# A Designed Minibinder on a DegV-Family Protein

## The Starting Interface

The target was an EDD domain protein of the DegV family, from Bacillota; proteins of this family are known for binding fatty acids. The binder was an 87-residue minibinder. Every structure and binding effect described here came out of computation; none was measured at the bench.

Target sequence: MEGIKIFSDSTCDLPIEEVNRMNIGIIPLTINFGEEVYKEGIDITTKEILEIVKKTGELPKTASPSPAEFYAAFEPYVEKGDTIIYIGLSSKLSSTVANAMIAKNMFDNNENIHIIDSLNLCGAIGGLVRNTYNLLEEGRSVEDTIAEIEKVLHHYKLFFTMDKLDYLYKGGRCSGMQFILGSTFGVKPIIEMTTEGLDVWKKTRGKKKAIEMMLEEAERDKDRIYNDEIHVAAITGSEKELEGIKEQLTKRTGITKFHEYSVGCTIASHCGDGTVGFGYFLKEN

Starting binder sequence: MSKVRLLVIEVDENGKVTGKKRSESPDTITLDEATIRELMQLVQDRDEFTFRKLLKDSDGEELEFDVVAKRKSGGYKFIFSPSDDDI

In silico complex, binder last:
């Protein structure tokens, strides 16, 4: 795929080995603790973010890459005459895609700069990036590849839960959290990501029951899971819990092919300790 | 009136503006020679550096900008956009 550069932002959470193998450009989001600014995946780790919160009690804020940062990233490839495909964090969650579009529109002949709103996060973005790379490597045209990706992105289901609610509530990115914060002690939400954004899907008593309900949904969907692949993600420190989830997914669905993601700094700043989840693309219909 | 959304400034080694490109907005940042020299000092000998800077728009309003500075042959390139979002 000569003359084509694939970009994503740091919320795609792709393992570094895959980023390097596919030669993906990653544009980092930032994590802010007061006046201290850190670039995700460069200046700070998810573990360090969680340690700062534990030590200080201060929750971080996050910021999208600026239009200036997108422009600076795209410019060398535009000057070479390359085609750019950027797949980014949902416009329902951030201005990241809007900022990429501002940068695109600054270039005179920008028809070869393609900005794709994933309408999602984490493994959904990572999966779209991987699929884009694979289609182009098979010799598909840029036009056909983008058409396929824009169709597929509408058919992703993602569920997750976490240990603490304060991160997601204070971040303000999830509908329905206000109905949870005042409820009975021990209530755990299950968060759903759709093309409309993050919302509380269900609530239950305790994290184990939340995970059980997520597993039940995957079991109901098992014959509809695209390519028999499941995307799984956990925050640093939840690796044992994720392995148990994978075992249960295999038992209930028969699926053994997993794409594993480590929740990055930006998503961890909004979801916090104990975040675990999974998602999958669905077959059409 | 639309505000500046993206501004690209090229300067030579002496801080003289040699190129300017902006979004279609009529408003722009006020950049005097002292401000340009301050920006160049922040870059030092780095190839690329990102920082935030308070700058005045044409209306005199102080706005925070995200700035990407790149060293280039014969000078610098500065790319500005307003800081406007937390995720």
């Amino acid at each position: 795929m000569e003359g084509i550069k694939i970009f994503s932002d740091s919320t795609c959470d792709l393992p570094i080995e895959e980023v390097n193998r596919m030669n993906i450009g990653i544009i980092p989001l930032t994590i802010n603790f007061g006046e201290e600014v850190y670039k995700e995946g460069i200046d700070i780790t998810t573990k360090e973010i969680l340690e700062i919160v534990k030590k200080t009690g201060e929750l971080p804020k996050t910021a999208s890459p600026s239009p200036a940062e997108f422009y600076a990233a795209f410019e060398p490839y535009v000057e070479k005459g390359d085609t750019i495909i950027y797949i980014g964090l949902s416009s329902k969650l951030s201005s990241t895609v809007a900022n990429a579009m501002i940068a695109k529109n600054m270039f005179d002949n920008n028809e070869n700069i393609h900005i794709i709103d994933s309408l999602n996060l984490c493994g959904a973005i990572g999966g779209l990036v991987r699929n884009t790379y694979n289609l182009l490597e098979e010799g598909r045209s840029v036009e056909d590849t983008i058409a396929e990706i824009e169709k597929v992105l509408h058919h992703y289901k993602l569920f997750f839960t976490m240990d603490k609610l304060d991160y997601l509530y204070k971040g303000g990115r999830c509908s329905g959290m206000q109905f949870i914060l005042g409820s009975t002690f021990g209530v755990k939400p299950i968060i759903e990501m759709t093309t409309e954004g993050l919302d509380v899907w269900k609530k239950t008593r305790g994290k184990k029951k939340a995970i059980e309900m997520m597993l039940e949904e995957a079991e109901r969907d098992k014959d509809r899971i695209y390519n028999d692949e499941i995307h799984v993600a956990a925050i640093t420190g939840s690796e044992k819990e994720l392995e148990g989830i994978k075992e249960q997914l295999t038992k209930r669905t028969g699926i053994t092919k997993f794409h594993e993601y480590s929740v990055g700094c930006t998503i961890a700043s909004h979801c916090g300790d104990g975040t675990v989840g999974f998602g999958y693309f669905l077959k059409e219909n | 009136m639309s505000k500046v959304r993206l501004l690209v400034i090229e300067v030579d080694e002496n801080g003289k503006v040699t190129g300017k490109k902006r979004s279609e907005s009529p408003d722009t940042i006020t950049l005097d020679e002292a401000t340009i020299r301050e920006l160049m000092q922040l870059v030092q000998d780095r190839d690329e550096f990102t920082f935030r800077k308070l700058l005045k728009d044409s209306d005199g309003e102080e706005l925070e900008f995200d700035v990407v500075a790149k060293r280039k042959s014969g000078g610098y390139k500065f790319i500005f956009s307003p800081s406007d979002d937390d995720i």

The starting design lay against a target helix running through Pro67, Ala68, Glu69, Tyr71 and Ala72. The binder's Leu6, Val8, Val68 and Ile79 supplied nonpolar contacts there. Around them sat charged pairs: binder Lys21 with target Asp108, and binder Lys70 and Lys77 with target Glu75. At the far end, the binder's C-terminal residue, Ile87, reached target loops near Ser64 and Ser94. Each variant below carried one substitution and was compared with the working design, meaning the best design up to that point.

## The C-Terminus and the Fifth Strand

The first substitution was Ile87Leu, at the last residue of the binder. Ile87 had packed against the target's Thr62, Ala63, Ser64 and Ser94, and its backbone had hydrogen-bonded to Arg173. Predicted affinity was higher, and Leu87 entered the working design. The leucine kept contact with Thr62, Ala63 and Ser94 and added Arg173 and His270, while its backbone now paired with those of Thr62 and Ser95. The gain probably reflected this broader set of contacts, since the two side chains are equally nonpolar.

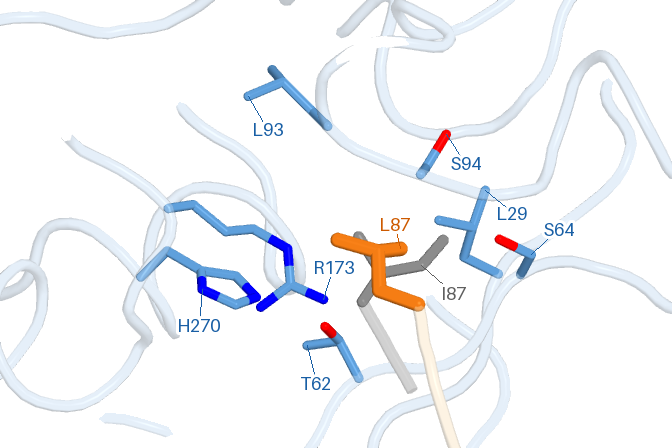
Close-up of Ile87Leu with target residues including Thr62, Ser64, Ser94, Arg173 and His270; the old side chain is gray, the new one orange and the target's residues blue. Throughout, dashed lines are the polar contacts of just the one model drawn; some don't hold up in repeat predictions, and the text doesn't count them.

Next came Ile79Tyr, on the fifth strand. Ile79 had rested on the target's Ala68, Tyr71 and Ala72, a mostly nonpolar patch with Glu75 at its border. The variant again had higher predicted affinity, so the working design now carried both Tyr79 and Leu87. Tyr79 held all three earlier contacts and added packing and a hydrogen bond to Glu75. A side chain that is both aromatic and polar likely suited a patch bordered by an acid.

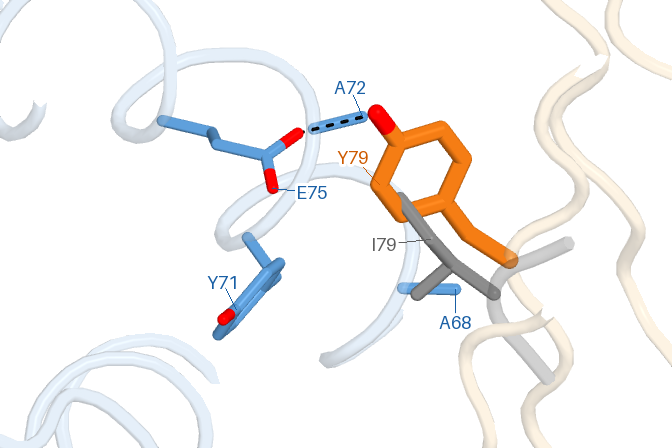
Close-up of Ile79Tyr with target residues Ala68, Tyr71, Ala72 and Glu75.

## The Second Strand and the C-Terminus

Lys21Leu replaced a charged residue on the second strand. The side chain of Lys21 had hydrogen-bonded to the backbone of target Met106, packed on that residue and formed a salt bridge with Asp108. Predicted affinity was essentially unchanged, and the working design stayed as it was. Leu21 made no lasting contact with the target, while the neighboring binder residue Arg22 now reached Tyr71, Met106 and Asp108. The contacts of Lys21 were apparently not decisive in the model.

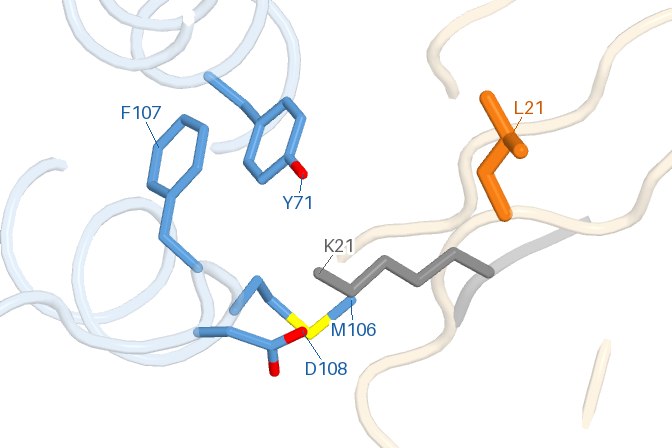
Close-up of Lys21Leu with target residues Tyr71, Met106, Phe107 and Asp108.

Leu87Ile then restored the original C-terminal residue, this time beside Tyr79. Leu87 had been packing on the target's Thr62, Ala63, Leu89, Ser94, Arg173, Thr266 and His270. The prediction barely separated the two versions, and leucine was retained. Ile87 gave up Arg173, Thr266 and His270 but touched Leu29 and kept the backbone pairing with Thr62 and Ser95. Either nonpolar side chain seemed able to fill this site, which leaves the earlier advantage of leucine less certain.

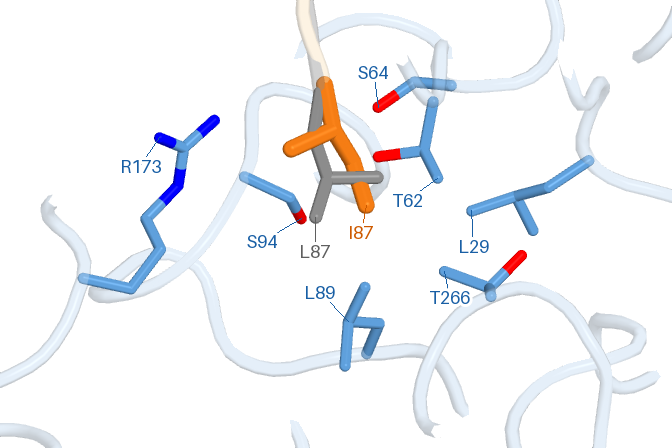
Close-up of Leu87Ile with target residues including Leu29, Thr62, Ser94, Arg173 and Thr266.

## The Fourth Strand and the N-Terminal Loop

Asp66Gln addressed a fourth-strand residue that packed on the target's Ser66 but placed its negative charge close to Glu69. No meaningful change in predicted affinity followed, and Asp66 remained. Gln66 hydrogen-bonded to Ser66 and packed on Glu69. Removing the like charge was expected to help, yet any benefit was evidently too small to register.

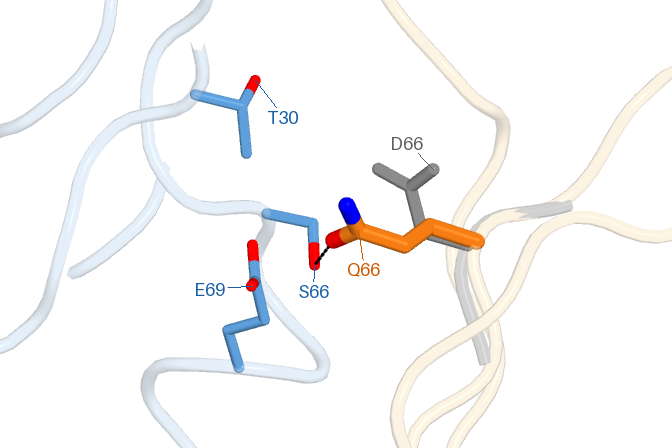
Close-up of Asp66Gln with target residues Thr30, Ser66 and Glu69.

In Leu6Tyr, the substitution fell in the binder's N-terminal loop, where Leu6 had nestled among the target's Pro67, Ala68, Tyr71 and Met106. Predicted affinity was much lower, and the variant was set aside. Tyr6 kept only Met106, and one of the backbone hydrogen bonds of Leu87, to Thr62, also disappeared. The larger, more polar ring probably could not occupy the space that leucine had filled.

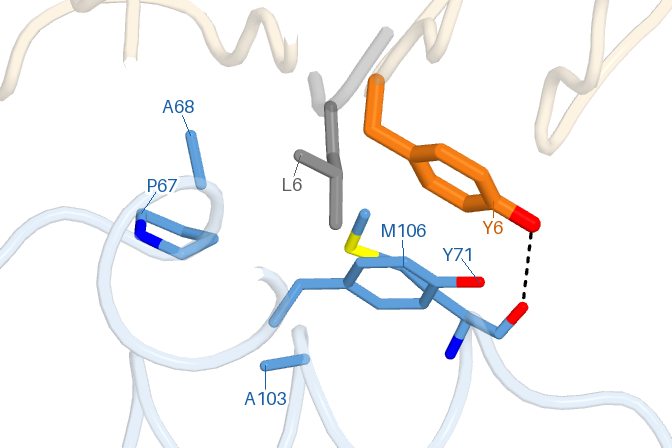
Close-up of Leu6Tyr with target residues Pro67, Ala68, Tyr71, Ala103 and Met106.

Ser23Gly trimmed a loop residue that only grazed the target's Met106. Predicted affinity held steady, and Ser23 stayed in the working design. Glycine made the same marginal contact, so there was probably little interaction to lose.

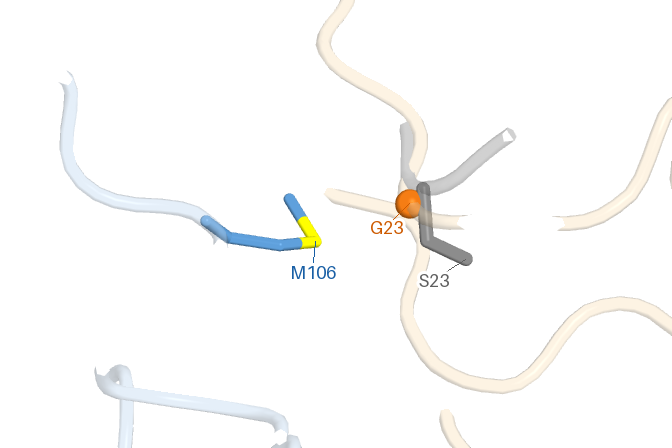
Close-up of Ser23Gly with target residue Met106.

## From the C-Terminal Loop to the Fifth Strand

Asp86Tyr changed the residue just before the C-terminus. Asp86 had made only slight contact with the target's Thr62, Ala63 and Ser64. With tyrosine, predicted affinity was lower, and the substitution was not kept. Tyr86 brushed Asn32, Lys61 and Thr62, but the adjacent Leu87 lost its packing on Thr62, Ala63 and Leu89. The bulky ring may have disturbed its neighbor without earning firm contacts of its own.

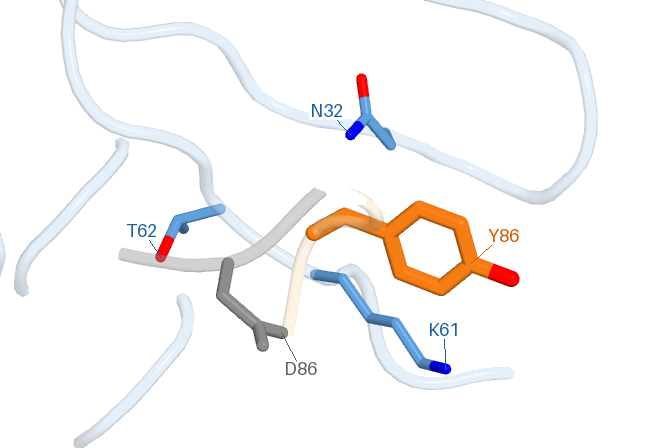
Close-up of Asp86Tyr with target residues Asn32, Lys61 and Thr62.

Asp66Glu kept the negative charge at position 66 but lengthened the side chain. The aspartate, as before, packed on target Ser66 with Glu69 close by. The computed effect was negligible, and Asp66 was again retained. Glu66 formed a salt bridge with the target's Lys39 and packed on Ser66 and Glu69, though it remained near the like charge of Glu69. The attraction and the repulsion may have roughly offset each other.

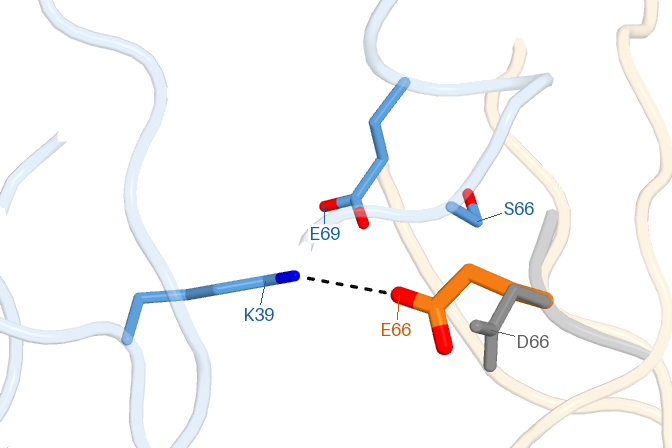
Close-up of Asp66Glu with target residues Lys39, Ser66 and Glu69.

Ser81Ile exchanged a small polar residue on the fifth strand for a larger nonpolar one. The side chain of Ser81 had hydrogen-bonded to the backbone of target Ala68. This variant had far lower predicted affinity and was dropped. Ile81 packed on Pro67, Ala68 and Met106, but the binder shifted on the target: Leu6 lost Pro67 and Ala68, and Val8 lost Tyr71. The added bulk, along with the missing hydrogen bond, plausibly accounts for the loss.

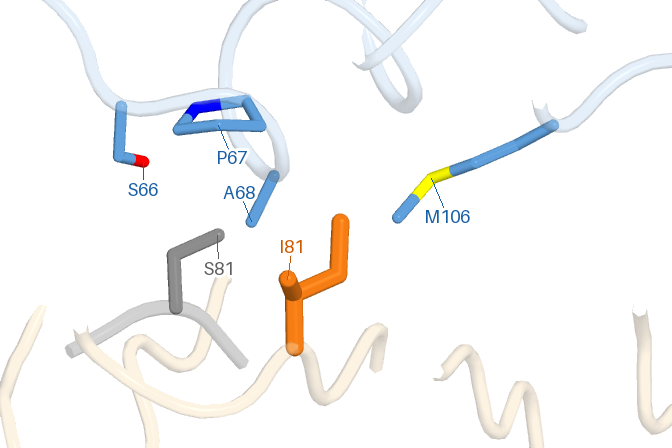
Close-up of Ser81Ile with target residues Ser66, Pro67, Ala68 and Met106.

## The Periphery and the Fifth-Strand Phenylalanine

Val4Asp put a charge into the N-terminal loop, at a residue with no lasting target contact. Predicted affinity was about the same, leaving Val4 in place. Asp4 came only lightly against the target's Ile102, consistent with a position outside the main interface.

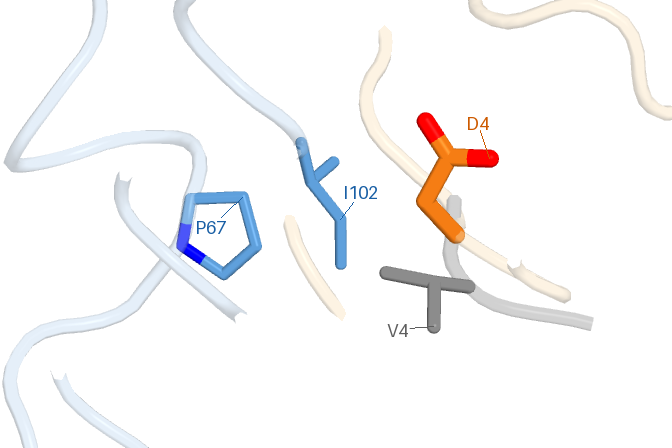
Close-up of Val4Asp with target residues Pro67 and Ile102.

Asp66Asn removed the charge at position 66 while nearly preserving the side chain's size. The starting contacts were those already described, with Ser66 and the nearby Glu69. Once more the prediction hardly moved, and aspartate stayed. Asn66 hydrogen-bonded to Ser66 and packed on both residues. Like the glutamine and glutamate variants, it suggested that this site contributes little to the predicted binding.

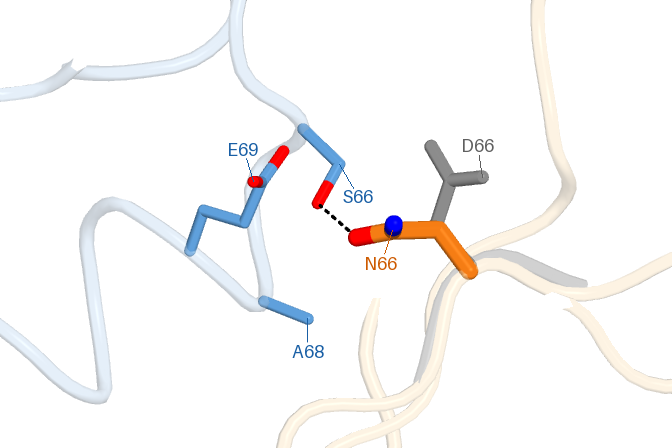
Close-up of Asp66Asn with target residues Ser66, Ala68 and Glu69.

Thr50Lys, on the third strand, replaced a residue that packed on the target's Lys39. Predicted affinity did not change appreciably, so Thr50 was kept. Lys50 left Lys39 and formed a salt bridge with Glu69. The new charge pair may simply have been worth no more than the contact it replaced.

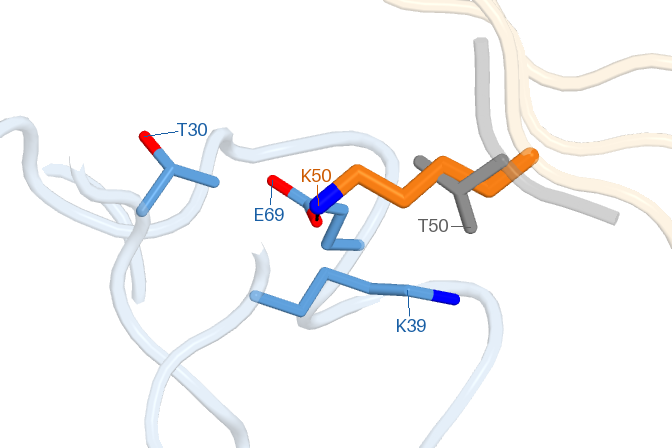
Close-up of Thr50Lys with target residues Thr30, Lys39 and Glu69.

Phe80Trp enlarged an aromatic residue on the fifth strand that made only slight contact with target Ala68. Predicted affinity was much lower, and Phe80 was retained. Trp80 touched Ala68 no more firmly, but Leu87 lost its backbone pairing with Thr62 and its packing on Thr62 and Ala63. Direct contacts at position 80 do not explain the result; the larger ring may have acted indirectly, by disturbing the C-terminus.

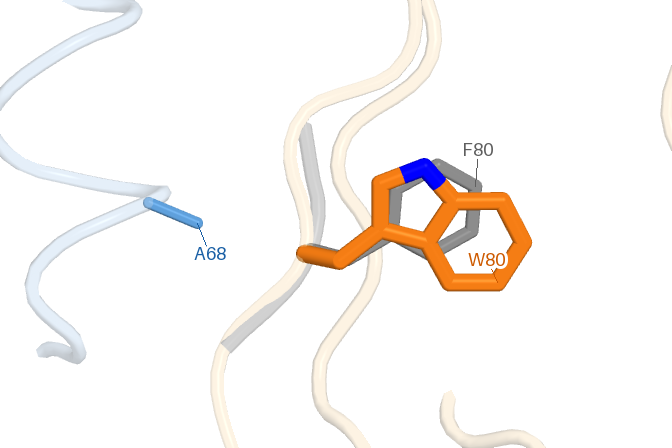
Close-up of Phe80Trp with target residue Ala68.

## Charge and Size on the Second Strand

Lys21Arg preserved the positive charge at position 21, where the lysine bonded to the backbone of target Met106 and paired with Asp108. The predicted affinity was nearly identical, and lysine remained. Arg21 kept both polar interactions and gained a hydrogen bond to Tyr71, while the packing on Met106 was lost. The similar result fits the similar charge.

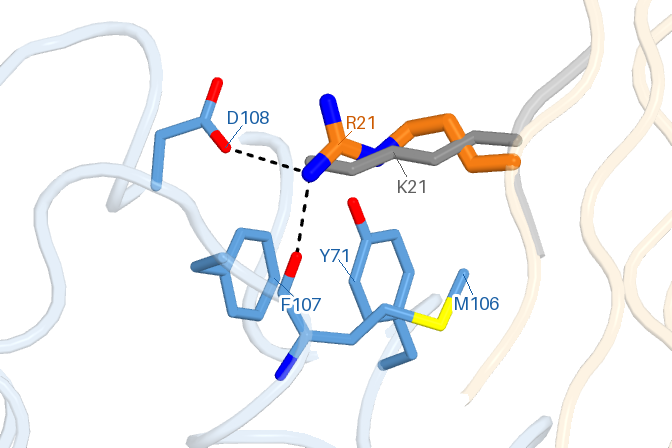
Close-up of Lys21Arg with target residues Tyr71, Met106, Phe107 and Asp108.

Lys21Val removed that charge and shortened the side chain, putting the same Met106 and Asp108 contacts at stake. Here too predicted affinity was effectively unchanged, and Lys21 stayed. Val21 had no steady contact with the target, and no other residue was seen to take over. The contacts alone do not show why the loss cost nothing.

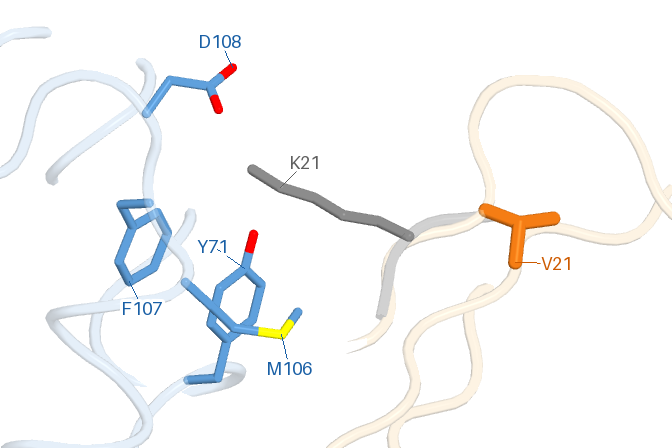
Close-up of Lys21Val with target residues Tyr71, Met106, Phe107 and Asp108.

## The Final Complex

The best design overall was the one carrying Ile87Leu and Ile79Tyr. Its predicted affinity was much higher than that of the starting design, and its interface was modeled with confidence.

Final binder sequence: MSKVRLLVIEVDENGKVTGKKRSESPDTITLDEATIRELMQLVQDRDEFTFRKLLKDSDGEELEFDVVAKRKSGGYKFYFSPSDDDL

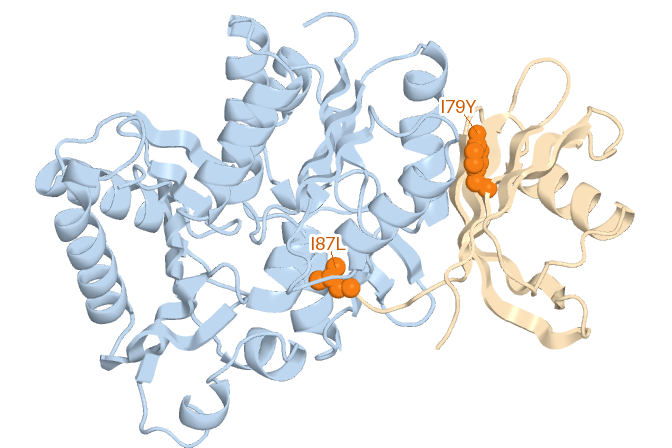
The whole final complex, with the target pale blue, the binder pale orange and the side chains that differ from the start shown as orange spheres.

## What This Target Wants from a Binder

The predictions favored a compact nonpolar side chain at binder position 6, where leucine fitted among the target's Pro67, Ala68, Tyr71 and Met106 and tyrosine did not. At position 79 they favored tyrosine over isoleucine, combining an aromatic surface for Ala68, Tyr71 and Ala72 with a polar group for Glu75. Position 81 suited a small polar residue: serine reached the backbone of Ala68, whereas isoleucine came with a shifted binder.

The C-terminal residue called for a nonpolar side chain near Thr62, Ala63 and Ser94. Leucine was better than isoleucine beside Ile79, but the two were nearly equal beside Tyr79, so the preference between them is weak. The predictions also advised against extra aromatic bulk nearby, since Asp86Tyr and Phe80Trp both weakened the contacts of Leu87.

Positions 4, 21, 23, 50 and 66 tolerated every substitution tried. New hydrogen bonds or salt bridges at 50 and 66 brought no predicted gain, so an added polar contact at this edge should not be assumed to help. Val8, Val68, Lys70 and Lys77 also touched the target but were never varied, and their importance remains open.